Scientist: The surface this antibody Fv covers is a patch of helices and loops, with a little strand, on Entamoeba ubiquitin-related modifier 1 homolog.

The target is: MVVKIELSGGLEYDAKTTHFEIEIGNIKTMRDVIHKIKEIQTGLAPIFTEESVIPGIIVLINDADWELVGMLDSEVHDGDVISLISSIHGG

The starting Fv is: VH: QVQLLQGGAGLLKPSETLSLTCAVYGGSVIHNNWSWIRQPPGKGLEWIGEILSSGAINYNPSLESRISISVDTSKNQVFLRVRFVTAADTAVYFCSGIFFSKGPDGPTFIWGQGTMVTVSS VL: DIVMTQSPLSLPVTPGEPASISCRSSQSHLDSDGEKFLVWYLQKPGQAPHLLIYLVSKRASGVPGRFSGSGSGTDFTLKISRVEVEDVGVYYCMQMAPGTNTFGQGTKLEIK

This is the structural model for those sequences.
């Protein structure tokens, strides 16, 4: 089982890639996905706070803002696409 | 338009700490990617490290124990420190940035003018 | 450690002739499909480097159309279709990879 991560808005330069995949073994939630992202993409790790993301980062699960589906507690399934987008310019 | 202006001391004795600044004009130091690069006289470019828009910091492993890179948001500046310098640290030091904007033209890659640093023997 | 190997290291060219510079990575830095984080810079004498090409093949704003980039996997090429006198300087490739960025050794282009 695989979850796909897509990056844009400059985060692709932080990670030095536009996308990558996470293999779902016991992964059930976005919290588990984020834990895995922090392990394999150290350039992205600081965007994730204890309960959310830093200001200006958008998290989409299958094109829906994760706030609509439970944020860290959102369920993830095989083939889900997680988009991480930096929307910030200027102050 | 974004500009990078470099500052800091250019002549050091061995074992001193090199401290360089990179002031960002026409854009923000936060939410963009910044790097330090050096070039010994007559030689090629060597990447020193970067601070990413996420806040993550990466260093060249050969220099990692002696360097630090940071930003100061109140002064809109990027910093480089290199501890315990030797003659081998003599080089022109550049700051460089990748400035992200919302336009269709993609990111802007910018370089500072360079700062010559000489470590006496 | 990633090593970027440029060839040739010295490139004398007659104005009006084409030039080609190779850059080879010791390791693939790919995402699966597509965009590779490979950059070309030119450092003219006495100046800081400036961007020519990013993402393998995208020309930076203001860079003349005679410059083009291509490549995939570990092998990348910068081409100048017709060299002009103002093209003299040292050309560097740089691979951006997770946790590190690496410059090639440089290729000095000069008029013969």
């Amino acid at each position: 089982m695989v979850v796909k991560i897509e990056l844009s808005g400059g985060l692709e330069y932080d990670a030095k890639t536009t996308h990558f995949e996470i293999e779902i073994g016991n992964i059930k939630t976005m919290r588990d996905v984020i834990h895995k992202i922090k392990e394999i993409q150290t350039g992205l790790a600081p965007i994730f706070t204890e309960e959310s993301v830093i200001p200006g980062i958008i998290v989409l699960i299958n094109d829906a803002d994760w706030e609509l589906v439970g944020m860290l507690d959102s369920e993830v399934h095989d083939g889900d696409v997680i988009s991480l987008i930096s929307s910030i310019h200027g102050g | 338009q974004v500009q990078l202006l470099q500052g800091g001391a250019g002549l050091l004795k061995p074992s001193e700490t090199l401290s360089l600044t990179c002031a960002v004009y026409g854009g923000s130091v936060i939410h963009n990617n910044w790097s330090w690069i050096r070039q010994p006289p007559g030689k090629g470019l060597e990447w020193i490290g970067e601070i990413l828009s996420s806040g993550a910091i990466n260093y060249n492993p050969s220099l990692e124990s002696r360097i630090s890179i940071s930003v100061d948001t109140s002064k809109n500046q990027v910093f480089l420190r290199v501890r315990f310098v030797t003659a081998a640290d003599t080089a022109v030091y550049f700051c460089s940035g990748i400035f992200f904007s919302k336009g269709p033209d993609g990111p802007t890659f910018i370089w500072g003018q360079g700062t010559m640093v000489t470590v006496s023997s | 450690d990633i090593v970027m190997t440029q060839s040739p290291l010295s490139l004398p060219v007659t104005p009006g002739e084409p030039a080609s510079i190779s850059c080879r990575s010791s390791q693939s830095h790919l995402d699966s499909d597509g965009e590779k984080f490979l950059v070309w810079y030119l450092q003219k004498p006495g100046q800081a480097p400036h961007l020519l090409i990013y993402l393998v093949s995208k020309r930076a704003s203001g860079v003349p159309g005679r410059f083009s980039g291509s490549g995939s996997g570990t092998d990348f090429t910068l081409k100048i279709s017709r060299v002009e006198v103002e093209d003299v300087g040292v050309y560097y490739c740089m691979q951006m990879a997770p946790g590190t960025n690496t410059f090639g050794q440089g290729t000095k282009l000069e008029i013969k």

Colleague: Every structure and outcome here is computed, with no experimental confirmation. H: and L: mark the binder's heavy and light chains, numbered sequentially; unprefixed residues are the target's.

Scientist: What about H:Lys102→Arg, H:Phe109→Asp, L:Asp31→Phe and L:Thr100→Ser?

Colleague: H:Lys102 grazes His89, H:Phe109 Tyr13, and L:Thr100 Lys16; L:Asp31 has no lasting contact. The mutant underperforms the starting baseline in silico. No new residue engages the target, and H:Asn33 loses its Asp14 hydrogen bond, which may contribute.

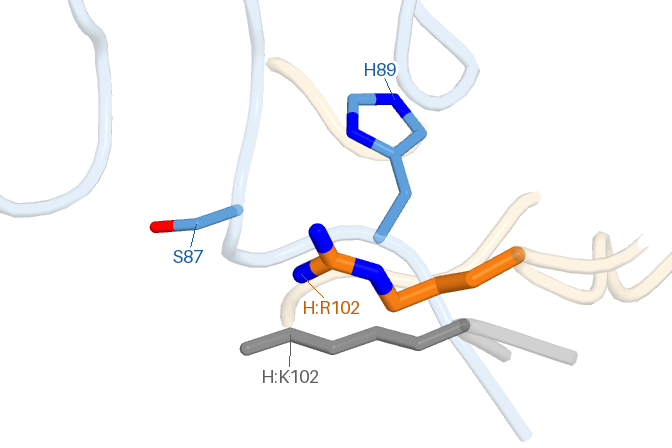
H:Lys102→Arg near Ser87 and His89, with the old side chain gray, the new orange and target residues blue. Only one of the repeated predictions is pictured each time, with dashes for its possible hydrogen bonds; a bond that most other predictions lack is treated as absent in the text.

Scientist: And L:His29→Arg with L:Glu35→Asp?

Colleague: L:His29 has no stable partner, while L:Glu35 rests on Thr18. The pair is computed to be favorable and becomes the baseline. L:Arg29 lies against Lys16 and hydrogen-bonds its backbone. L:Asp35 releases Thr18, but L:Asp33 now bonds to it and touches His19, so a better-held target loop may explain the gain.

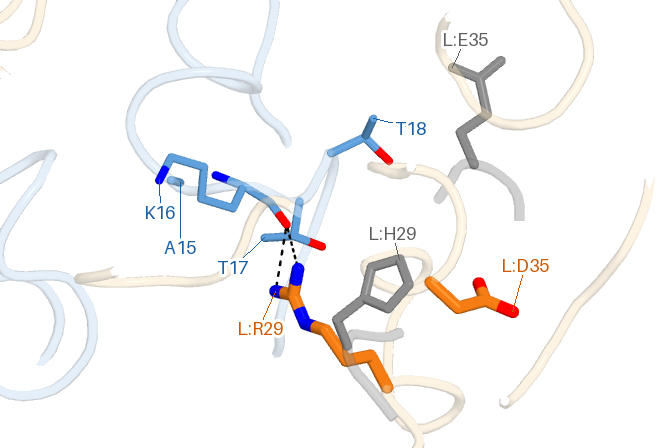
L:His29→Arg and L:Glu35→Asp beside Lys16, Thr17 and Thr18.

Scientist: How about H:Gly106→Pro, H:Phe109→Tyr, L:Arg29→Phe and L:Ala97→Ser?

Colleague: L:Arg29 and the L:Ala97 backbone bond to Lys16, H:Phe109 skims Tyr13, and H:Gly106 sits clear. This set is expected to hurt. L:Ser97 keeps its bond, but L:Phe29 disengages and L:Asp33 loses Thr18 contacts, possibly loosening that loop.

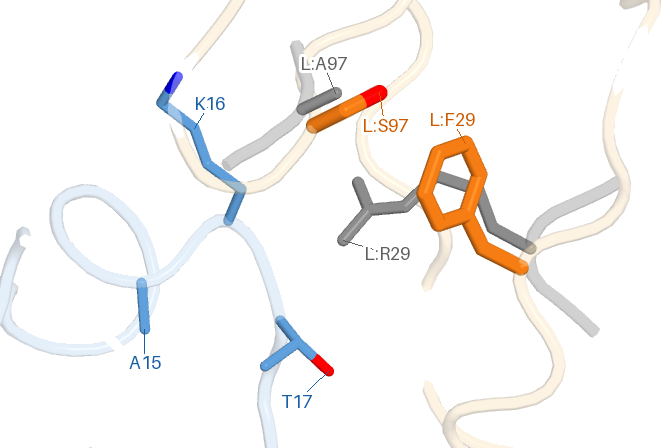
L:Arg29→Phe and L:Ala97→Ser near Ala15, Lys16 and Thr17.

Scientist: What do H:Pro107→Ile and L:Phe37→Leu do?

Colleague: H:Pro107 meets Tyr13, and L:Phe37 spans Glu12, Tyr13, Lys16, Thr17 and Thr18. In silico, the mutant underperforms by a wide margin. H:Ile107 still meets Tyr13, but L:Leu37 reaches only Tyr13 and Lys16. Leucine probably cannot replace the ring's broad face.

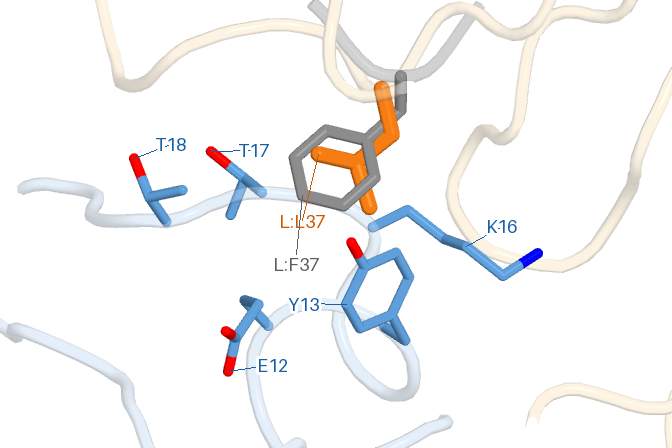
L:Phe37→Leu among Glu12, Tyr13, Lys16, Thr17 and Thr18.

Scientist: And L:Asp33→Lys with L:Phe37→Tyr?

Colleague: Alongside that ring's patch, L:Asp33 hydrogen-bonds Thr17 and Thr18. The pair is computed to be strongly unfavorable. L:Lys33 switches to His19 and a Glu21 salt bridge, L:Tyr37 misses Thr18, and L:Arg29 leaves Lys16. The new charge pair apparently cannot offset those losses.

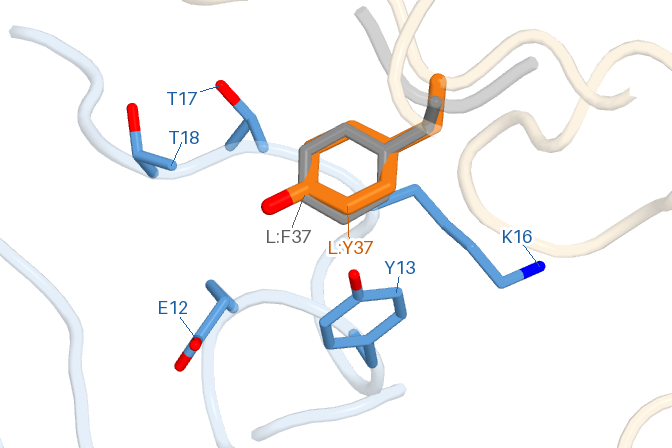
L:Phe37→Tyr among Glu12, Tyr13, Lys16, Thr17 and Thr18.

Scientist: What of H:Glu50→Asn, H:Phe100→Tyr and L:Gly34→Ile?

Colleague: H:Glu50 forms a salt bridge with Lys16, H:Phe100 covers Gly10, Tyr13 and His89, and L:Gly34 brushes Lys16 and Thr17. These substitutions are expected to hurt greatly. The binder cannot be placed reliably, so new contacts are unknown; removing the counter-charge to Lys16 is one plausible cause.

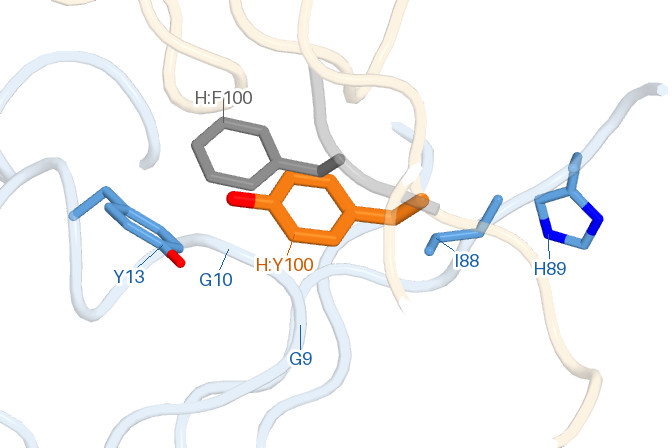
H:Phe100→Tyr near Gly10, Tyr13 and His89.

Scientist: How about H:Gly55→Asn with L:Asn101→Lys?

Colleague: H:Gly55 grazes Pro46, and L:Asn101 hydrogen-bonds Lys16. The mutant underperforms severely in silico. Its placement is also uncertain, though a lysine beside Lys16 would plausibly repel it.

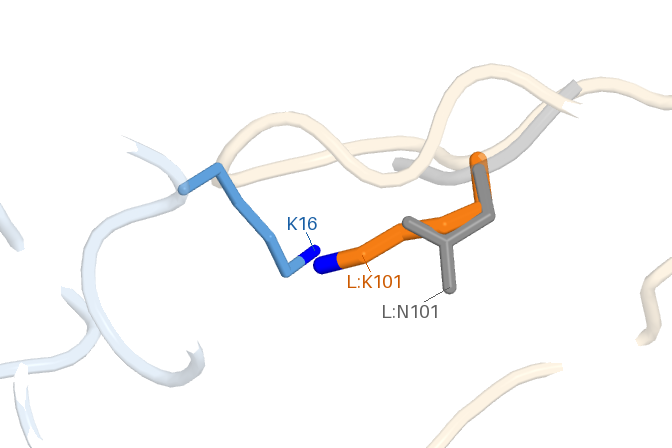
L:Asn101→Lys beside Lys16, overlaid on the baseline's pose.

Scientist: What about H:Trp34→Leu, H:Ser54→Thr, H:Pro107→Ala and L:Ala97→Ser?

Colleague: H:Ser54 bonds to Asp14 and Gly43 and touches Pro46. H:Pro107 meets Tyr13, L:Ala97 bonds to Lys16, and H:Trp34 has no target partner. The mutant outperforms the baseline in silico and replaces it. H:Thr54 adds packing against Asp14 and Ile47, while the other three keep their roles. Its extra methyl may fill space there, though no mutant isolates that effect.

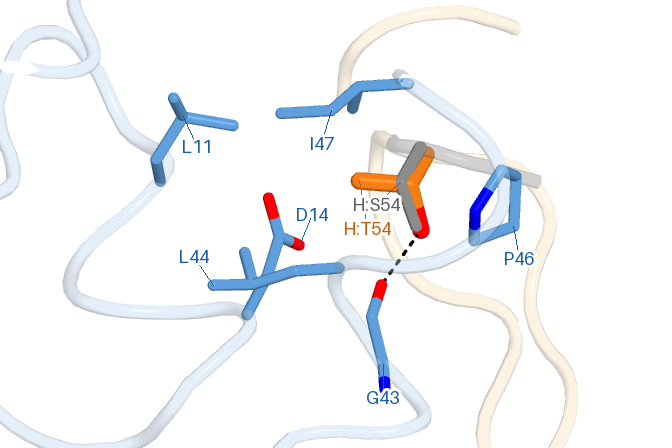
H:Ser54→Thr among Asp14, Gly43, Pro46 and Ile47.

Scientist: And L:Arg29→Gln, L:Tyr54→Leu and L:Pro98→Val?

Colleague: L:Arg29 and L:Pro98 contact Lys16, and framework L:Tyr54 skims Tyr13. The set is computed to be about neutral, so the baseline stays. L:Gln29 disengages, L:Leu54 and L:Val98 touch only lightly, and L:Asp33 loses Thr18 contacts. The contacts don't explain why this is tolerated.

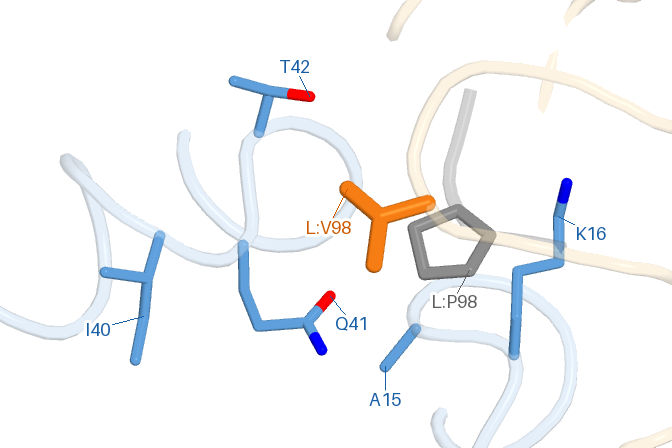
L:Pro98→Val near Lys16, Gln41 and Thr42.

Scientist: What do H:Asp105→His and L:Met96→Glu do?

Colleague: H:Asp105 sits clear, while L:Met96 lies against Tyr13 and Lys16. The pair is expected to hurt. H:His105 stays clear, and L:Glu96 keeps only Lys16, without a salt bridge. A carboxylate probably suits the neighboring aromatic ring less than methionine does.

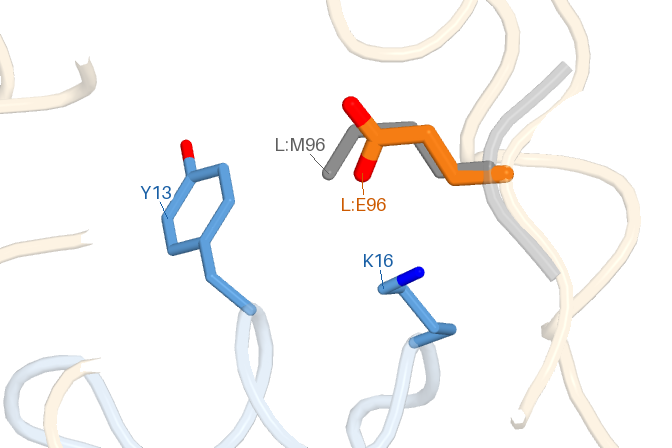
L:Met96→Glu beside Tyr13 and Lys16.

Scientist: How about H:Leu52→Ile with H:Ile57→Thr?

Colleague: Only H:Leu52 contacts the target, at Asp14 and Gly43. The result is computed to be unfavorable. H:Ile52 keeps both partners, but H:Thr54 loses packing with Asp14, and H:Ala56 with Pro46. Branching nearer the backbone may nudge this binder loop.

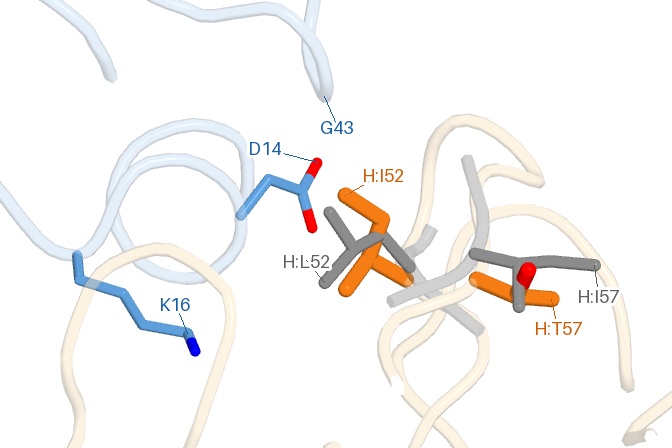
H:Leu52→Ile and H:Ile57→Thr near Asp14, Lys16 and Gly43.

Scientist: What of H:Asn33→Pro, H:Leu34→Trp, H:Ser101→Glu and L:Arg29→Leu?

Colleague: H:Asn33 brushes Tyr13 and Asp14, H:Ser101 grazes His89, H:Leu34 lacks a partner, and L:Arg29 holds Lys16. This mutant underperforms in silico. Of the four, only H:Pro33 retains even a light contact. Neighbors also lose contacts with Thr18 and Tyr13, suggesting a looser light-chain grip.

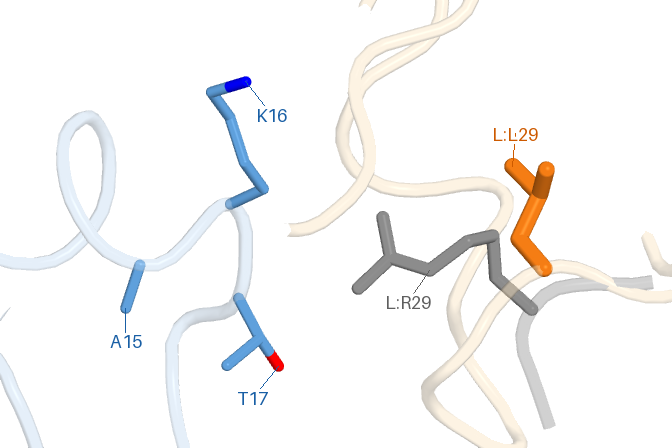
L:Arg29→Leu near Ala15, Lys16 and Thr17.

Scientist: And H:Asn33→His, H:Leu52→Ile and L:Asp33→Asn?

Colleague: H:Asn33 skims Tyr13 and Asp14, H:Leu52 meets Asp14 and Gly43, and L:Asp33 bonds to Thr17 and Thr18. Together the substitutions are expected to hurt. H:His33 touches lightly, L:Asn33 drops the bonds to Thr17 and the Thr18 backbone, and H:Ile52 accompanies the same neighboring losses as before. Either chain could be responsible.

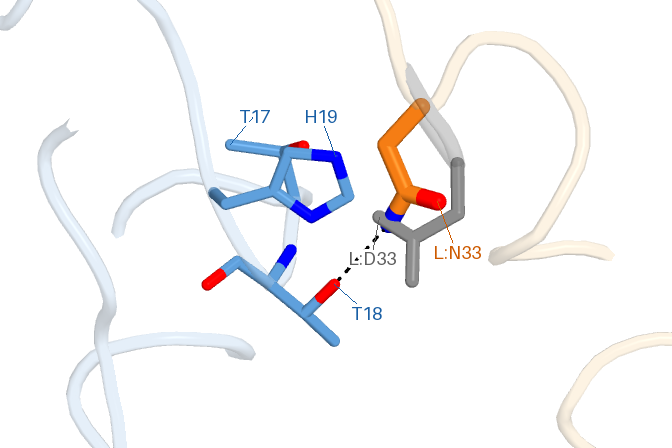
L:Asp33→Asn beside Thr17, Thr18 and His19.

Scientist: What about H:Ser53→Ala, H:Ser101→Glu and H:Gly106→Asp?

Colleague: H:Ser53 bonds to Asp14 through backbone and hydroxyl, H:Ser101 grazes His89, and H:Gly106 sits clear. The set is computed to be favorable and becomes the baseline. H:Ala53 keeps the backbone bond and meets His89, H:Glu101 and H:His31 engage Gly90, and H:Asp106 stays clear. H:Thr54 gains bonds to Asp14, perhaps compensating for the missing hydroxyl.

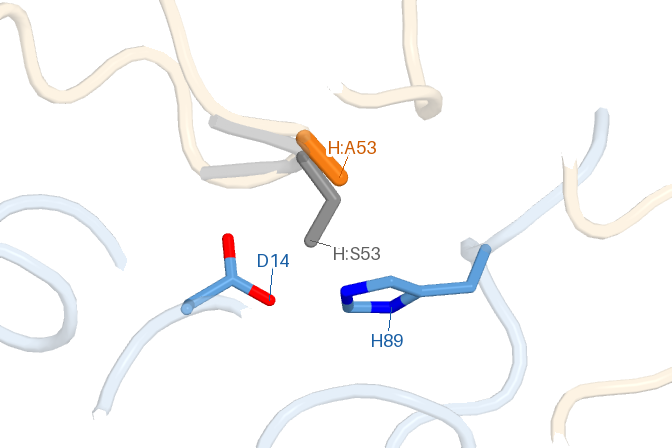
H:Ser53→Ala beside Asp14 and His89.

Scientist: How about H:Leu52→Phe, H:Phe109→Leu and L:Ser97→Arg?

Colleague: H:Leu52 rests on Asp14, H:Phe109 brushes Tyr13, and the L:Ser97 backbone bonds to Lys16. The mutant underperforms heavily in silico. L:Arg97 keeps its bond, H:Leu109 disengages, and H:Phe52 also reaches Lys16 and Gly43. However, H:Ala53 and H:Thr54 lose their backbone bonds to Asp14, so the ring may displace the loop.

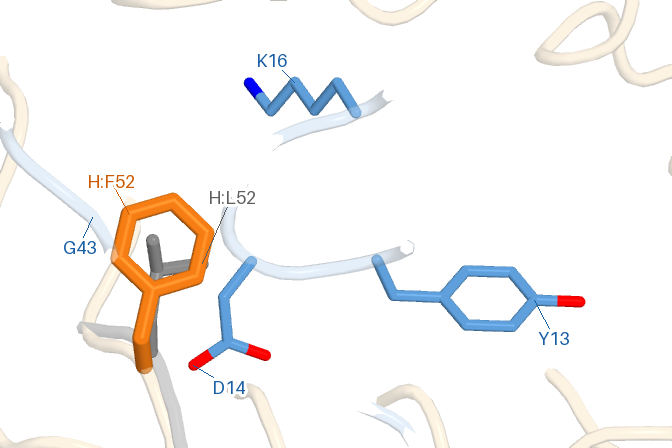
H:Leu52→Phe among Tyr13, Asp14, Lys16 and Gly43.

Scientist: And H:Ala53→Ser with L:Arg29→Leu?

Colleague: H:Ala53 contacts Asp14 and His89, and L:Arg29 bonds to the Lys16 backbone. The pair is expected to hurt substantially. L:Leu29 disengages, and the H:Ser53 hydroxyl bonds to Asp14 while H:Thr54 loses its bonds there. The neighboring hydroxyls may compete, although either substitution could contribute.

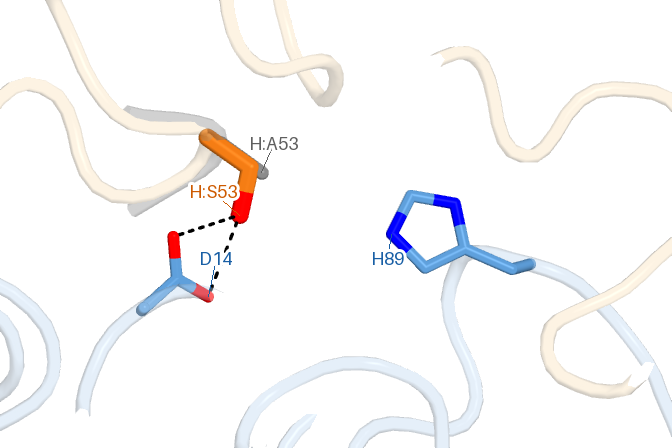
H:Ala53→Ser beside Asp14 and His89.

Scientist: What do H:Ala53→Pro, H:Thr54→Ile and L:Ser97→Pro do?

Colleague: H:Ala53 and H:Thr54 bond to Asp14, the latter also to Gly43, and L:Ser97 to Lys16. The combination is computed to be highly unfavorable. L:Pro97 keeps its backbone bond, but H:Pro53 and H:Ile54 offer only packing. Proline lacks an amide hydrogen and isoleucine a hydroxyl, probably leaving Asp14 short of donors.

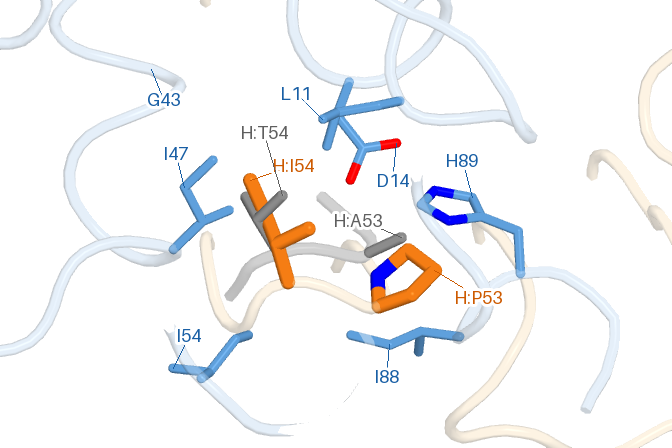
H:Thr54→Ile and H:Ala53→Pro near Asp14, Gly43, Ile47 and His89.

Scientist: Which design is best overall?

Colleague: The baseline carrying H:Trp34→Leu, H:Ser53→Ala, H:Ser54→Thr, H:Ser101→Glu, H:Gly106→Asp, H:Pro107→Ala, L:His29→Arg, L:Glu35→Asp and L:Ala97→Ser. It far outperforms the start in silico, with a confidently predicted interface.

Its sequence is: VH: QVQLLQGGAGLLKPSETLSLTCAVYGGSVIHNNLSWIRQPPGKGLEWIGEILATGAINYNPSLESRISISVDTSKNQVFLRVRFVTAADTAVYFCSGIFFEKGPDDATFIWGQGTMVTVSS VL: DIVMTQSPLSLPVTPGEPASISCRSSQSRLDSDGDKFLVWYLQKPGQAPHLLIYLVSKRASGVPGRFSGSGSGTDFTLKISRVEVEDVGVYYCMQMSPGTNTFGQGTKLEIK

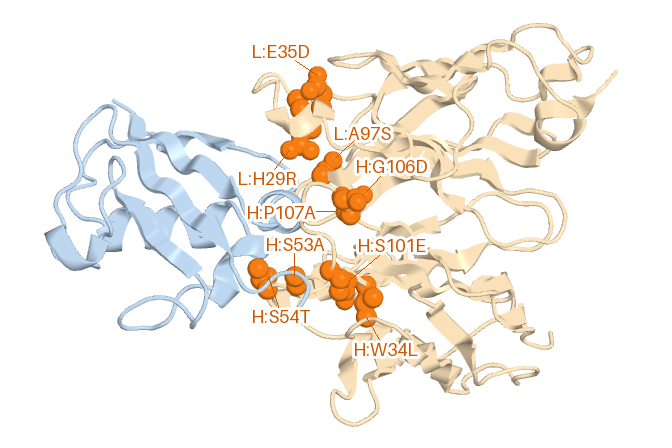
The final complex, with the target pale blue, the binder pale orange and side chains that differ from the start as orange spheres.

Scientist: So what does this target want from a binder?

Colleague: The substitutions come in groups, so individual preferences are inferences. Around Asp14, the predictions favor a compact loop of hydrogen-bond donors: H:Leu52 for packing, small H:Ala53 with its backbone amide available, and H:Thr54 offering both hydroxyl and methyl.

Around Lys16, they favor acidic H:Glu50, neutral polar L:Asn101 and a backbone bond from L:Ser97. L:Arg29 fits too, though a mutant with glutamine there holds level. L:Phe37, H:Phe100 and L:Met96 supply nonpolar surface across Tyr13, Lys16 and His89, while the L:Asp33 carboxylate holds Thr17 and Thr18.

The predictions argue against extra bulk or early branching at H:Leu52, stripping donors from Asp14, lysine in place of L:Asn101, and acid in place of L:Met96. They also disfavor the mutants that replace L:Phe37 or L:Asp33, or swap L:Arg29 for a hydrophobic side chain.